Mutating a minibinder against a Rummeliibacillus VOC family protein

The target is a VOC family protein from Rummeliibacillus, or possibly one domain of it.

Target sequence: MHLLSSVSVLLVSDIELARLFYQTVLSCHEVDGILFRRDCGLAIKLVQAEKIEDVKPNRNLWNVFSYVEDEERLDKLFHEAKAHGALFAYYPKIREIGDEKLKEFAIRDLDGYLIGFGLAIER

Starting binder, 86 residues: MLEELLEGARNIRFYDDENVSILSFRNPKKDLYVVLGIDRYEKELRVRVFRPDGSSRIIRGPPPDDPREFLEALAELFREAQEELR

Predicted starting complex, target first:
């Protein structure tokens, strides 16, 4: 038995622009309508909004969060996104969630969706 | 100036919070897609212009001294990015 990952569905203002954004800024690949990155758990399906006002990013909560395998990969992803012009909601920091510590950063996509990346650094 | 940038634009989306400001749209007449942004961690304006084939150009610039001029500064940067893409 293998584990299947989940896919985040985002309602977007312009699906063609969103596709270009994720492919360029986050270096995503698209297969069968899913945009993903293999070096982290990011998998996104885009849906074109018929009404732009229906696009409602979270302001203080991740719309998507993707775990990254280790700290080296997280730092590489951060620097790659920065070089590609990502707009950061916050740079890498340590957040405590319950009994765990998480190293994470987040960007805002073209619609303001909060896309977080991180890993647990304590058991 | 900003009016020229947005003439014919579709799917105009503006997002703003304490860390970023983002304006995105498509201009189908010019076959261009645009994402304009302010990154407050880098204190930097950014303009990225895409063509449908995936080619793109990004131009980075300093923020203006006057916050009221942010959109005009982004519009100026957009024209520069558009010309470099050509």
């Amino acid at each position: 038995m293998h584990l299947l990952s989940s896919v985040s569905v985002l309602l977007v203002s312009d699906i063609e622009l969103a596709r270009l954004f994720y492919q360029t800024v986050l270096s995503c690949h698209e297969v069968d309508g899913i945009l993903f990155r293999r070096d982290c758990g990011l998998a996104i399906k885009l849906v074109q909004a018929e009404k732009i006002e229906d696009v409602k990013p979270n302001r203080n909560l991740w719309n998507v969060f993707s775990y990254v395998e280790d700290e080296e990969r997280l730092d590489k992803l951060f620097h790659e996104a920065k070089a590609h012009g990502a707009l950061f909601a916050y740079y890498p920091k340590i957040r405590e969630i319950g009994d765990e510590k998480l190293k994470e950063f987040a960007i805002r996509d073209l619609d303001g969706y909060l896309i977080g990346f991180g890993l647990a650094i304590e058991r | 100036m900003l009016e020229e940038l947005l003439e014919g634009a579709r799917n105009i989306r503006f997002y703003d919070d304490e860390n970023v400001s983002i304006l995105s749209f498509r201009n189908p007449k010019k076959d261009l897609y645009v994402v304009l942004g302010i990154d407050r961690y880098e204190k930097e304006l950014r303009v990225r212009v895409f063509r449908p084939d995936g080619s793109s150009r990004i131009i980075r610039g300093p923020p203006p001294d006057d916050p009221r001029e942010f959109l005009e500064a982004l519009a100026e940067l957009f024209r520069e990015a558009q010309e470099e893409l050509r």

The target's site includes a helical patch of Leu17, Leu20, Phe21 and Thr24, and loops bearing Ser13 and Asp14, Val55 to Arg59, and Gly85 to Tyr91. The stretch from Arg108 to Gly112 adds both charged and nonpolar groups. The binder faces this surface mainly with its strands.

Every structure and outcome here is computed, so all statements about binding are predictions rather than measurements. Mutations are always in the binder. Each mutant is built on, and compared with, the current lead, which is initially the starting design.

1. Q: How does the binder fare with Tyr33Phe and Pro52Ala? A: The calculation has no real preference, so the starting design stays. Phe33, in the third strand, lies against target Glu16, Leu17 and Leu20 just as tyrosine does, suggesting that the hydroxyl is dispensable. Loop residue Pro52 only grazes target Leu20, so alanine has little to lose.

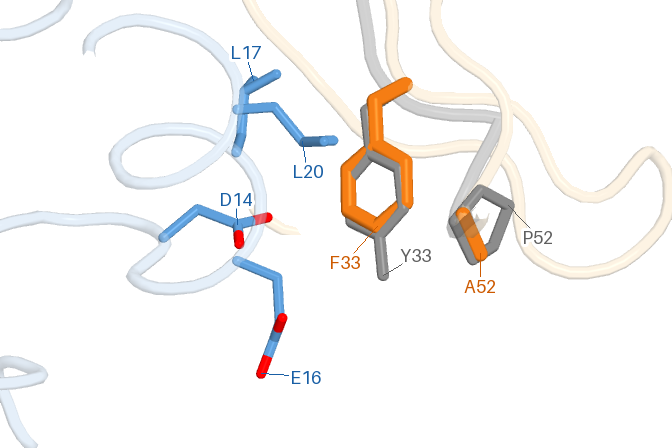
Tyr33Phe and Pro52Ala near target Glu16, Leu17 and Leu20, with old side chains gray, new ones orange and target residues blue. Throughout, dashed lines are the polar contacts of just the one model drawn; the text counts only contacts that most of the models share.

2. Q: What follows from Ser24Tyr with Glu42Asp? A: The pair is strongly disfavored. Ser24, in the second strand, hydrogen bonds to the backbone of target Leu110. Tyrosine trades that bond for contact with target Leu17, Leu110 and Asp111, while binder Asn11 and Arg13 lose hydrogen bonds, perhaps through crowding. Loop residue Asp42 keeps glutamate's bonds to target Lys82 and Tyr91.

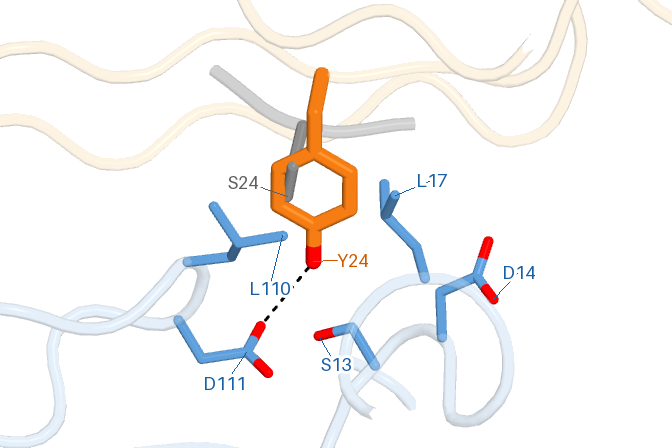
Ser24Tyr beside target Leu17, Leu110 and Asp111.

3. Q: What about Gly37Met and Phe50Leu? A: The calculation disfavors them heavily. Met37, in the third strand, makes fuller contact with target Leu87 than glycine does. In the fourth strand, however, Phe50 spans target Leu17, Leu20 and Thr24, whereas leucine reaches only Leu20. Poorer coverage of this largely nonpolar patch is a plausible cost.

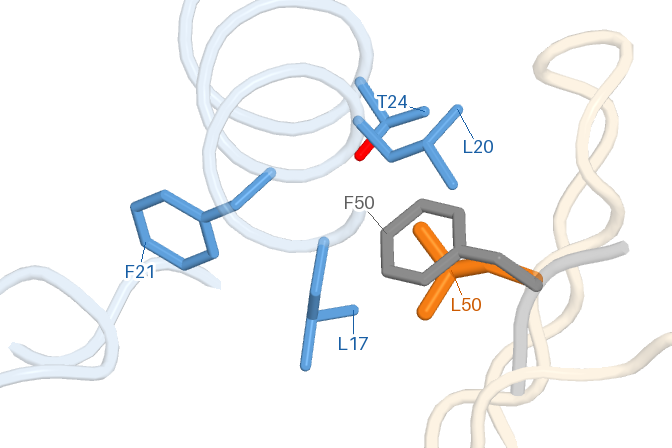
Phe50Leu facing target Leu17, Leu20, Phe21 and Thr24.

4. Q: How does Asp16Glu combine with Tyr33Phe? A: This mutant is favored and becomes the current lead, carrying both mutations forward. Glu16, in the first strand, keeps the backbone hydrogen bond to target Arg59, and Phe33 keeps tyrosine's partners. Binder Arg60 adds a bond to the backbone of target Lys82, but the nearly unchanged contacts at the mutated positions leave the gain largely unexplained.

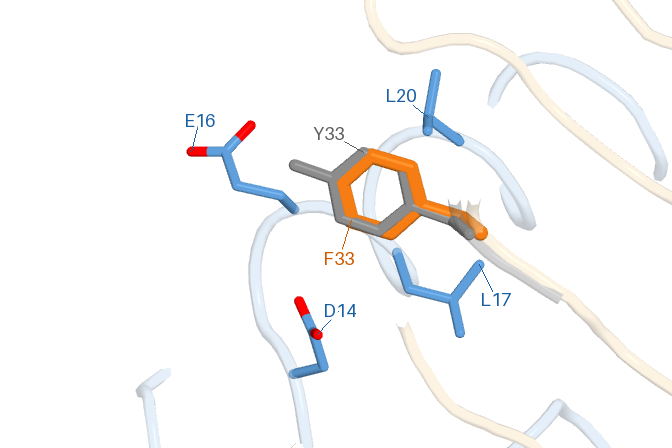
Tyr33Phe next to target Glu16, Leu17 and Leu20.

5. Q: What happens with Asn11Val, Arg13His and Arg60Val? A: They are disfavored. Valine removes the hydrogen bond from loop position 11 to target Asp14, and those from fifth-strand position 60 to the backbones of target Lys82 and Ala83. In the first strand, His13 reaches target Ile52 and hydrogen bonds to Asp111, but lacks arginine's salt bridge and its bond to the Val55 backbone. Any of these polar losses could contribute.

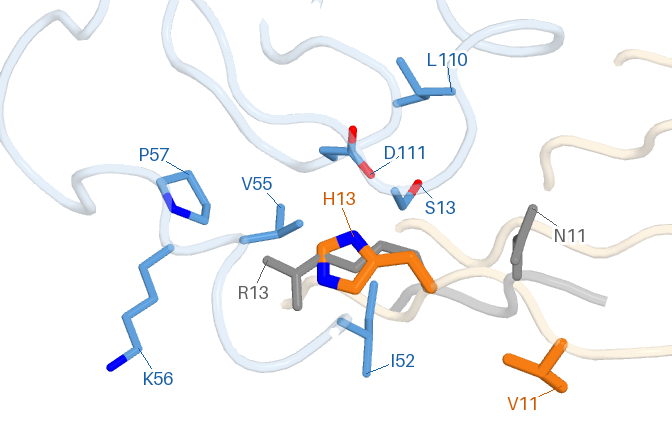
Arg13His and Asn11Val near target Ser13, Ile52, Val55 and Asp111.

6. Q: Where do Phe25Tyr and Asp39Asn leave the design? A: It is neither favored nor disfavored, and the current lead stands. Either ring at second-strand position 25 only skims target Leu17. Asn39, in the third strand, sits more loosely against target Leu87 than aspartate does. Binder Glu42 loses its salt bridge to target Lys82 while Tyr41 gains a bond to the target Tyr91 backbone, possibly an even trade.

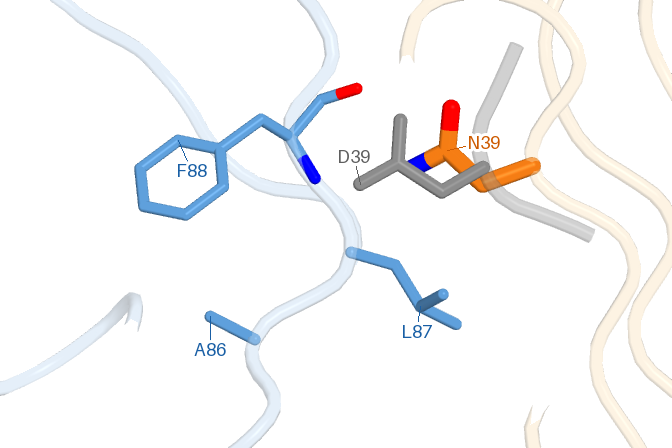
Asp39Asn by target Leu87 and Phe88.

7. Q: How does the calculation treat Asp17Trp with Asn19Ile? A: It strongly disfavors them and cannot place the binder reliably. In the current lead, first-strand Asp17 forms a salt bridge with target Arg108, and loop residue Asn19 hydrogen bonds to the backbone of target Ala89. Bulky hydrophobic replacements probably suit these polar partners poorly, though no new contacts can be trusted.

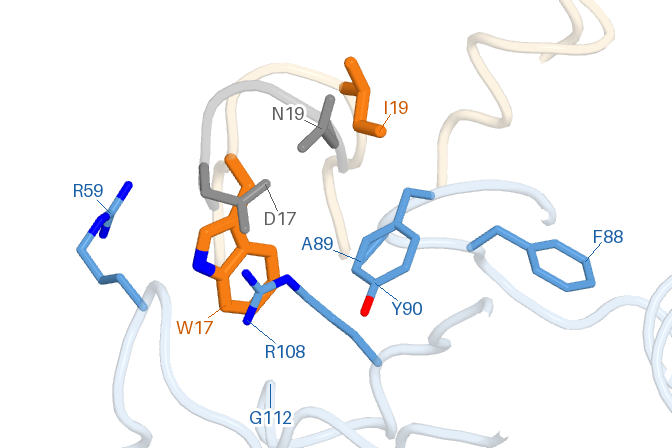
Asp17Trp and Asn19Ile with target Ala89 and Arg108.

8. Q: What is the effect of Arg46Gln, Phe50Trp and Arg60Tyr? A: The calculation favors the trio, and all three enter the current lead. Trp50 retains phenylalanine's contacts, extends to target Phe21 and hydrogen bonds to target Thr24. A broad indole with an NH donor seems well matched to a nonpolar patch bordered by a hydroxyl. Gln46, also in the fourth strand, stays against target Leu87 and bonds to the backbone of Gly85 instead of Ala86. Tyr60 gives up arginine's hydrogen bonds and touches the target only lightly. Credit cannot be divided among the three.

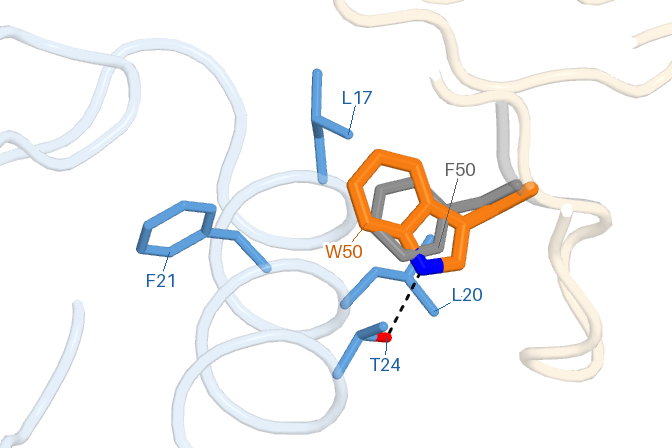
Phe50Trp against target Leu17, Leu20, Phe21 and Thr24.

9. Q: What comes of Glu16Trp, Asp17Asn and Phe33Tyr? A: This combination is disfavored. Trp16 loses the backbone hydrogen bond to target Arg59, and neutral Asn17 cannot keep the salt bridge to target Arg108. Tyr33 has the same partners as phenylalanine, so the first-strand losses are the likelier explanation.

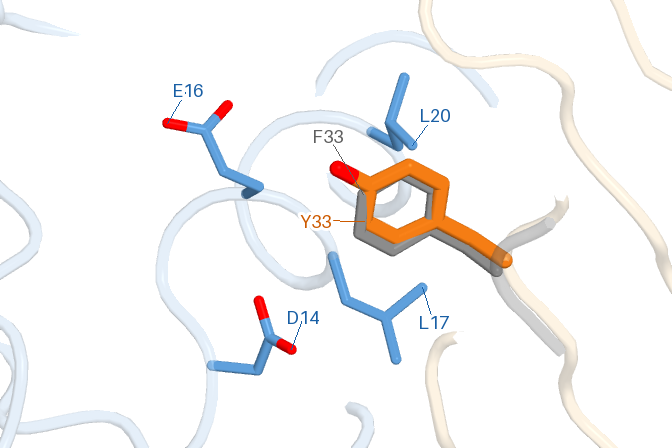
Phe33Tyr alongside target Glu16, Leu17 and Leu20.

10. Q: How do Ile12Met, Arg48Thr and Arg51Pro perform? A: They are disfavored by a wide margin. Arg48, in the fourth strand, lies along target Thr24 and hydrogen bonds to the His84 backbone, while the shorter threonine does neither. Pro51 loses a faint contact with target Leu20 and, lacking a backbone NH, may disturb that same strand. Loop position 12 remains marginal to target Ile52.

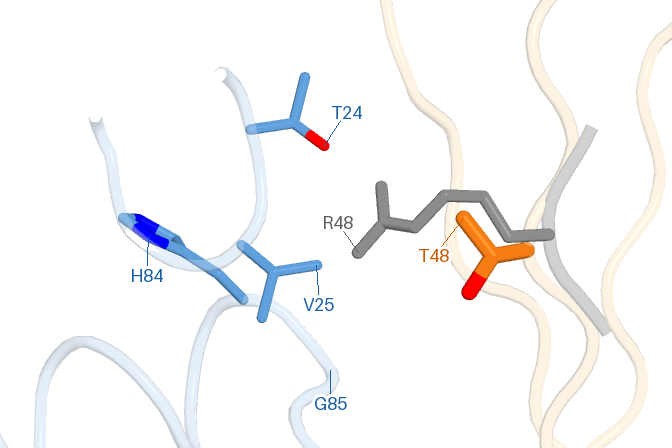
Arg48Thr near target Thr24 and His84.

11. Q: And Arg13Asn with Val20Ser and Gln46Ser? A: The calculation disfavors this mutant. Asn13 meets target Ile52 and hydrogen bonds to Asp111, but loses the salt bridge and lets go of Val55. In the second strand, Ser20 gives up valine's packing against target Leu87 and Arg108. Ser46 has no lasting contact. These smaller side chains apparently fall short of their partners.

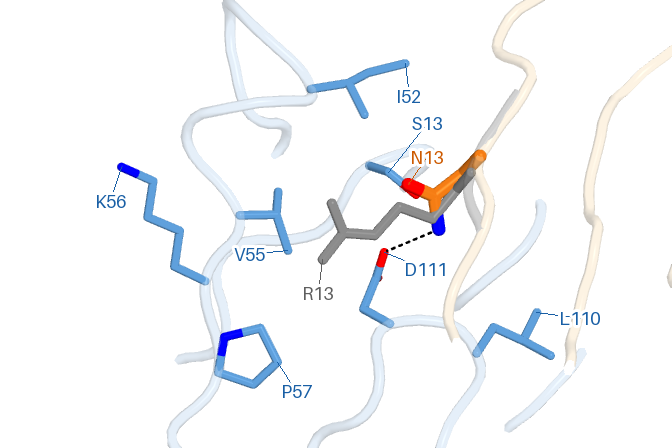
Arg13Asn among target Ser13, Ile52, Val55 and Asp111.

12. Q: What results from Ile12Asn and Arg13Ala? A: The pair is disfavored. Position 12 just brushes target Ile52 either way. Ala13, with only a methyl group, loses arginine's bonds to target Val55 and Asp111, and binder Asn11 releases target Asp14. The emptied space at position 13 is the more probable cause.

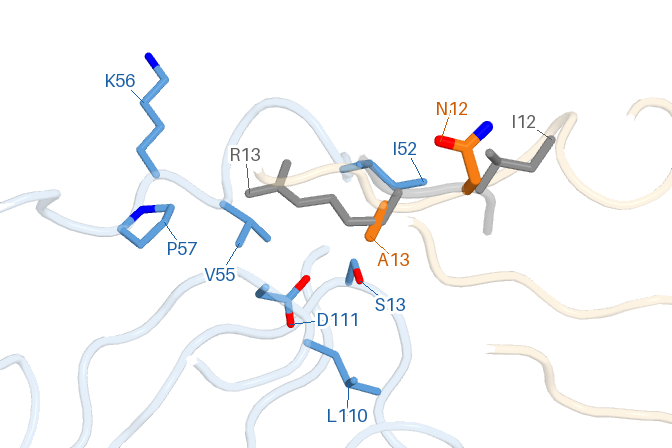
Arg13Ala and Ile12Asn near target Ser13, Ile52, Val55 and Asp111.

13. Q: How do Arg13Trp, Phe33Glu and Gln46Met compare with the current lead? A: They are sharply disfavored. Trp13 nestles among target Ser13, Ile52, Val55 and Asp111, but makes none of arginine's hydrogen bonds. Glu33 keeps only target Leu20, replacing a ring with a negative charge near leucines and the target's own Glu16. Met46 still meets target Leu87 but loses the Gly85 bond. Each change offers a possible reason.

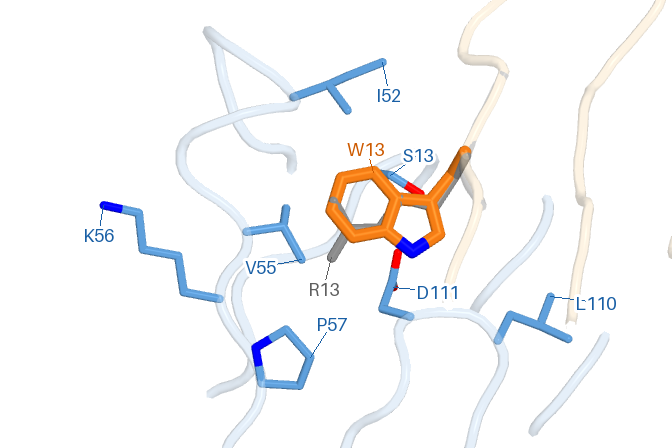
Arg13Trp amid target Ser13, Ile52, Val55 and Asp111.

14. Q: What do Tyr15Leu, Phe33Thr and Arg48Gly do? A: The calculation strongly disfavors them, and the binder shifts on the target. Leu15, in the first strand, still meets target Arg108 and Gly112, but loses tyrosine's hydrogen bond to Arg108 and its contact with Pro57 and Asp111. Thr33 scarcely reaches target Leu17, and Gly48 loses target Thr24 and His84. Trimming such widely spaced supports together may explain the movement.

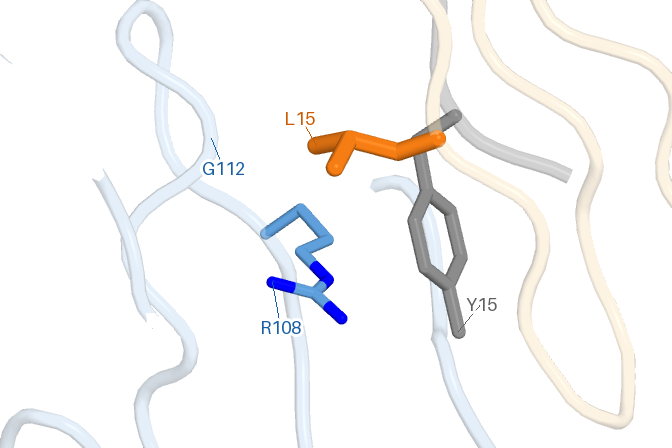
Tyr15Leu by target Arg108 and Gly112, with the old binder laid onto the new pose.

15. Q: What is the outcome for Asp39Glu and Pro52Leu? A: They are disfavored. Glu39 rests against target Leu87 as aspartate does, Leu52 loses only a glancing contact with target Leu20, and binder Asn11 leaves target Ile52. These small differences do not clearly explain the result.

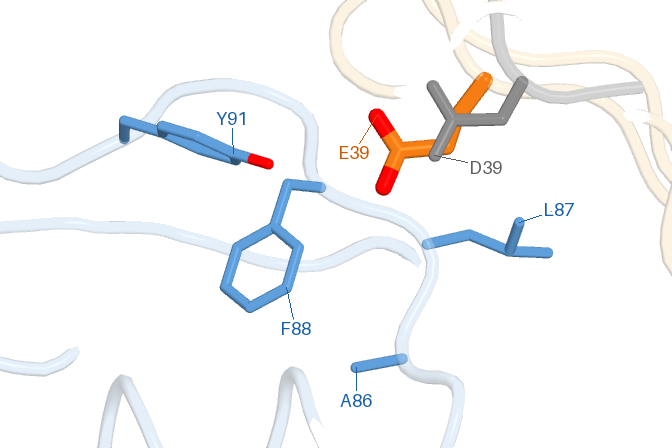
Asp39Glu next to target Leu87 and Phe88.

16. Q: How are Arg26Met and Tyr60Leu judged? A: The calculation heavily disfavors them. Arg26, in the second strand, forms a salt bridge with target Asp14 and lies against target Glu16, while uncharged methionine merely grazes Asp14. Leu60 loses tyrosine's light contact with target Lys82, Ala83 and Gly85. This mutant cannot tell us which loss matters.

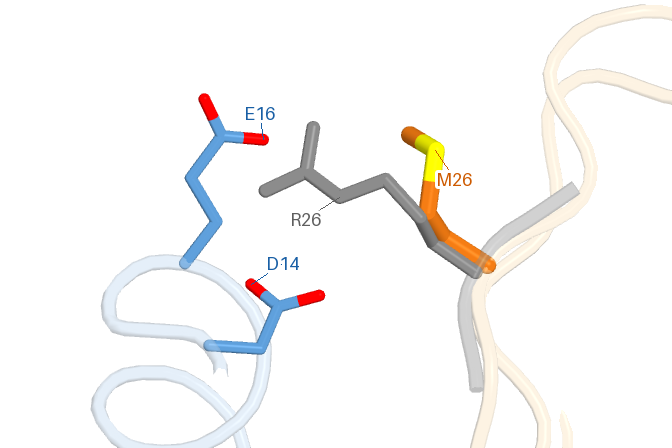
Arg26Met opposite target Asp14 and Glu16.

17. Q: What about Glu42Leu, Ile58Glu and Tyr60Leu? A: These are strongly disfavored. Leu42 touches target Tyr91 but cannot hydrogen bond to it as glutamate does. Fifth-strand position 58 remains peripheral, near target Gly85, and Leu60 again has no lasting contact. Tyr60Leu is shared with the previous mutant, which casts suspicion on it, though tyrosine's faint contacts hardly explain such a drop.

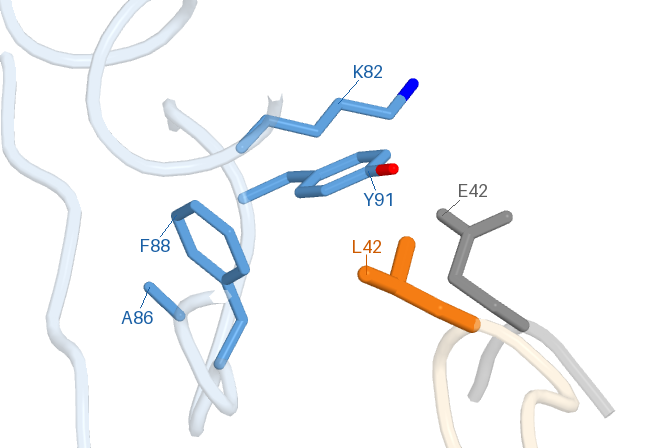
Glu42Leu near target Lys82, Phe88 and Tyr91.

18. Q: How does the binder respond to Asn19His, Phe25Tyr and Arg26Ala? A: The calculation is essentially indifferent, and the current lead stays. His19 loses the hydrogen bond to target Ala89, Tyr25 again skims target Leu17, and Ala26 gives up the salt bridge to target Asp14. Both bonds therefore look expendable here. That suggests the lost bridge alone does not account for mutant 16, nor the lost Ala89 bond for mutant 7.

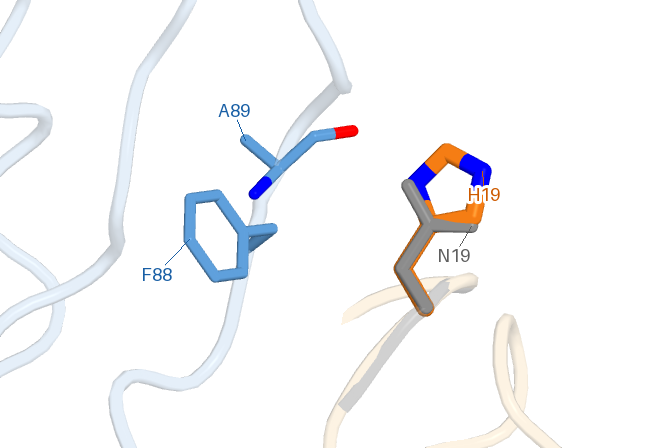
Asn19His beside target Phe88 and Ala89.

19. Q: What happens with Arg13Tyr and Ala75Tyr? A: The pair is favored by the calculation, and both join the current lead. Tyr13 loses the salt bridge, but fits against target Ser13, Ile52, Val55 and Asp111 while keeping the hydrogen bond to the Val55 backbone. Histidine, asparagine, alanine and tryptophan all lack that bond, so a ring that preserves it may be what suits this spot. Position 75, in the second helix, has no lasting target contact before or after, although an indirect contribution remains possible.

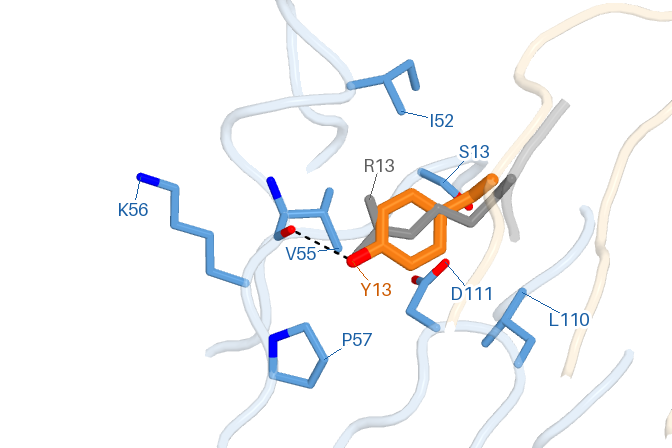
Arg13Tyr among target Ser13, Ile52, Val55 and Asp111.

Mutant 19 is the best design overall. The calculation strongly favors it over the start and models its interface with confidence. It carries Arg13Tyr, Asp16Glu, Tyr33Phe, Arg46Gln, Phe50Trp, Arg60Tyr and Ala75Tyr.

Final binder: MLEELLEGARNIYFYEDENVSILSFRNPKKDLFVVLGIDRYEKELQVRVWRPDGSSRIIYGPPPDDPREFLEALYELFREAQEELR

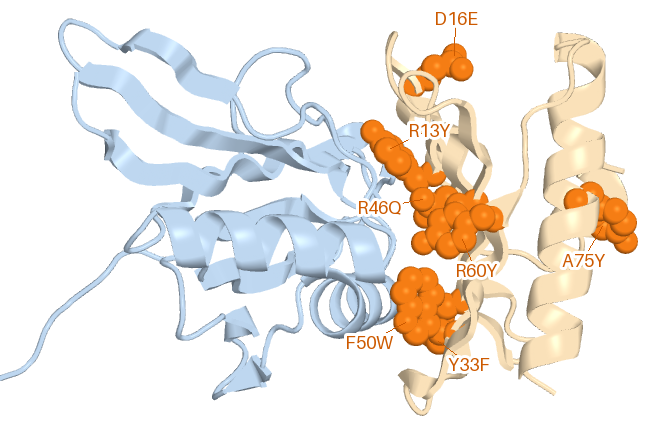
The whole final complex, with the target pale blue, the binder pale orange and side chains that differ from the start as orange spheres.

What does this target want from a binder? Since every mutant combines mutations, preferences at single positions are inferences. The predictions favor aromatic cover for the target's helical patch: tryptophan at binder position 50, with its hydrogen bond to Thr24, and a ring at 33. They also favor tyrosines at 13 and 15, which pair broad contact with hydrogen bonds to target Val55 and Arg108, respectively.

Around these rings, the favored design keeps binder Asp17 opposite target Arg108 and a backbone bond from binder Glu16 to target Arg59. Binder Ser24, Gln46 and Arg48 bond to the target backbone at Leu110, Gly85 and His84. Binder Val20 and Ile22 supply nonpolar contact, while Asn11 and Glu42 offer hydrogen bonds to target Asp14 and Tyr91. Tyrosine at 60 appears worth keeping despite its slight contact, whereas binder positions 19, 25 and 26 tolerate some changes.

The predictions argue against shrinking the rings at 15, 33 and 50, placing an acid at 33, removing the charge at 17, adding bulk at 24, shortening 46 or 48, or choosing a residue at 13 that loses the hydrogen bond to target Val55.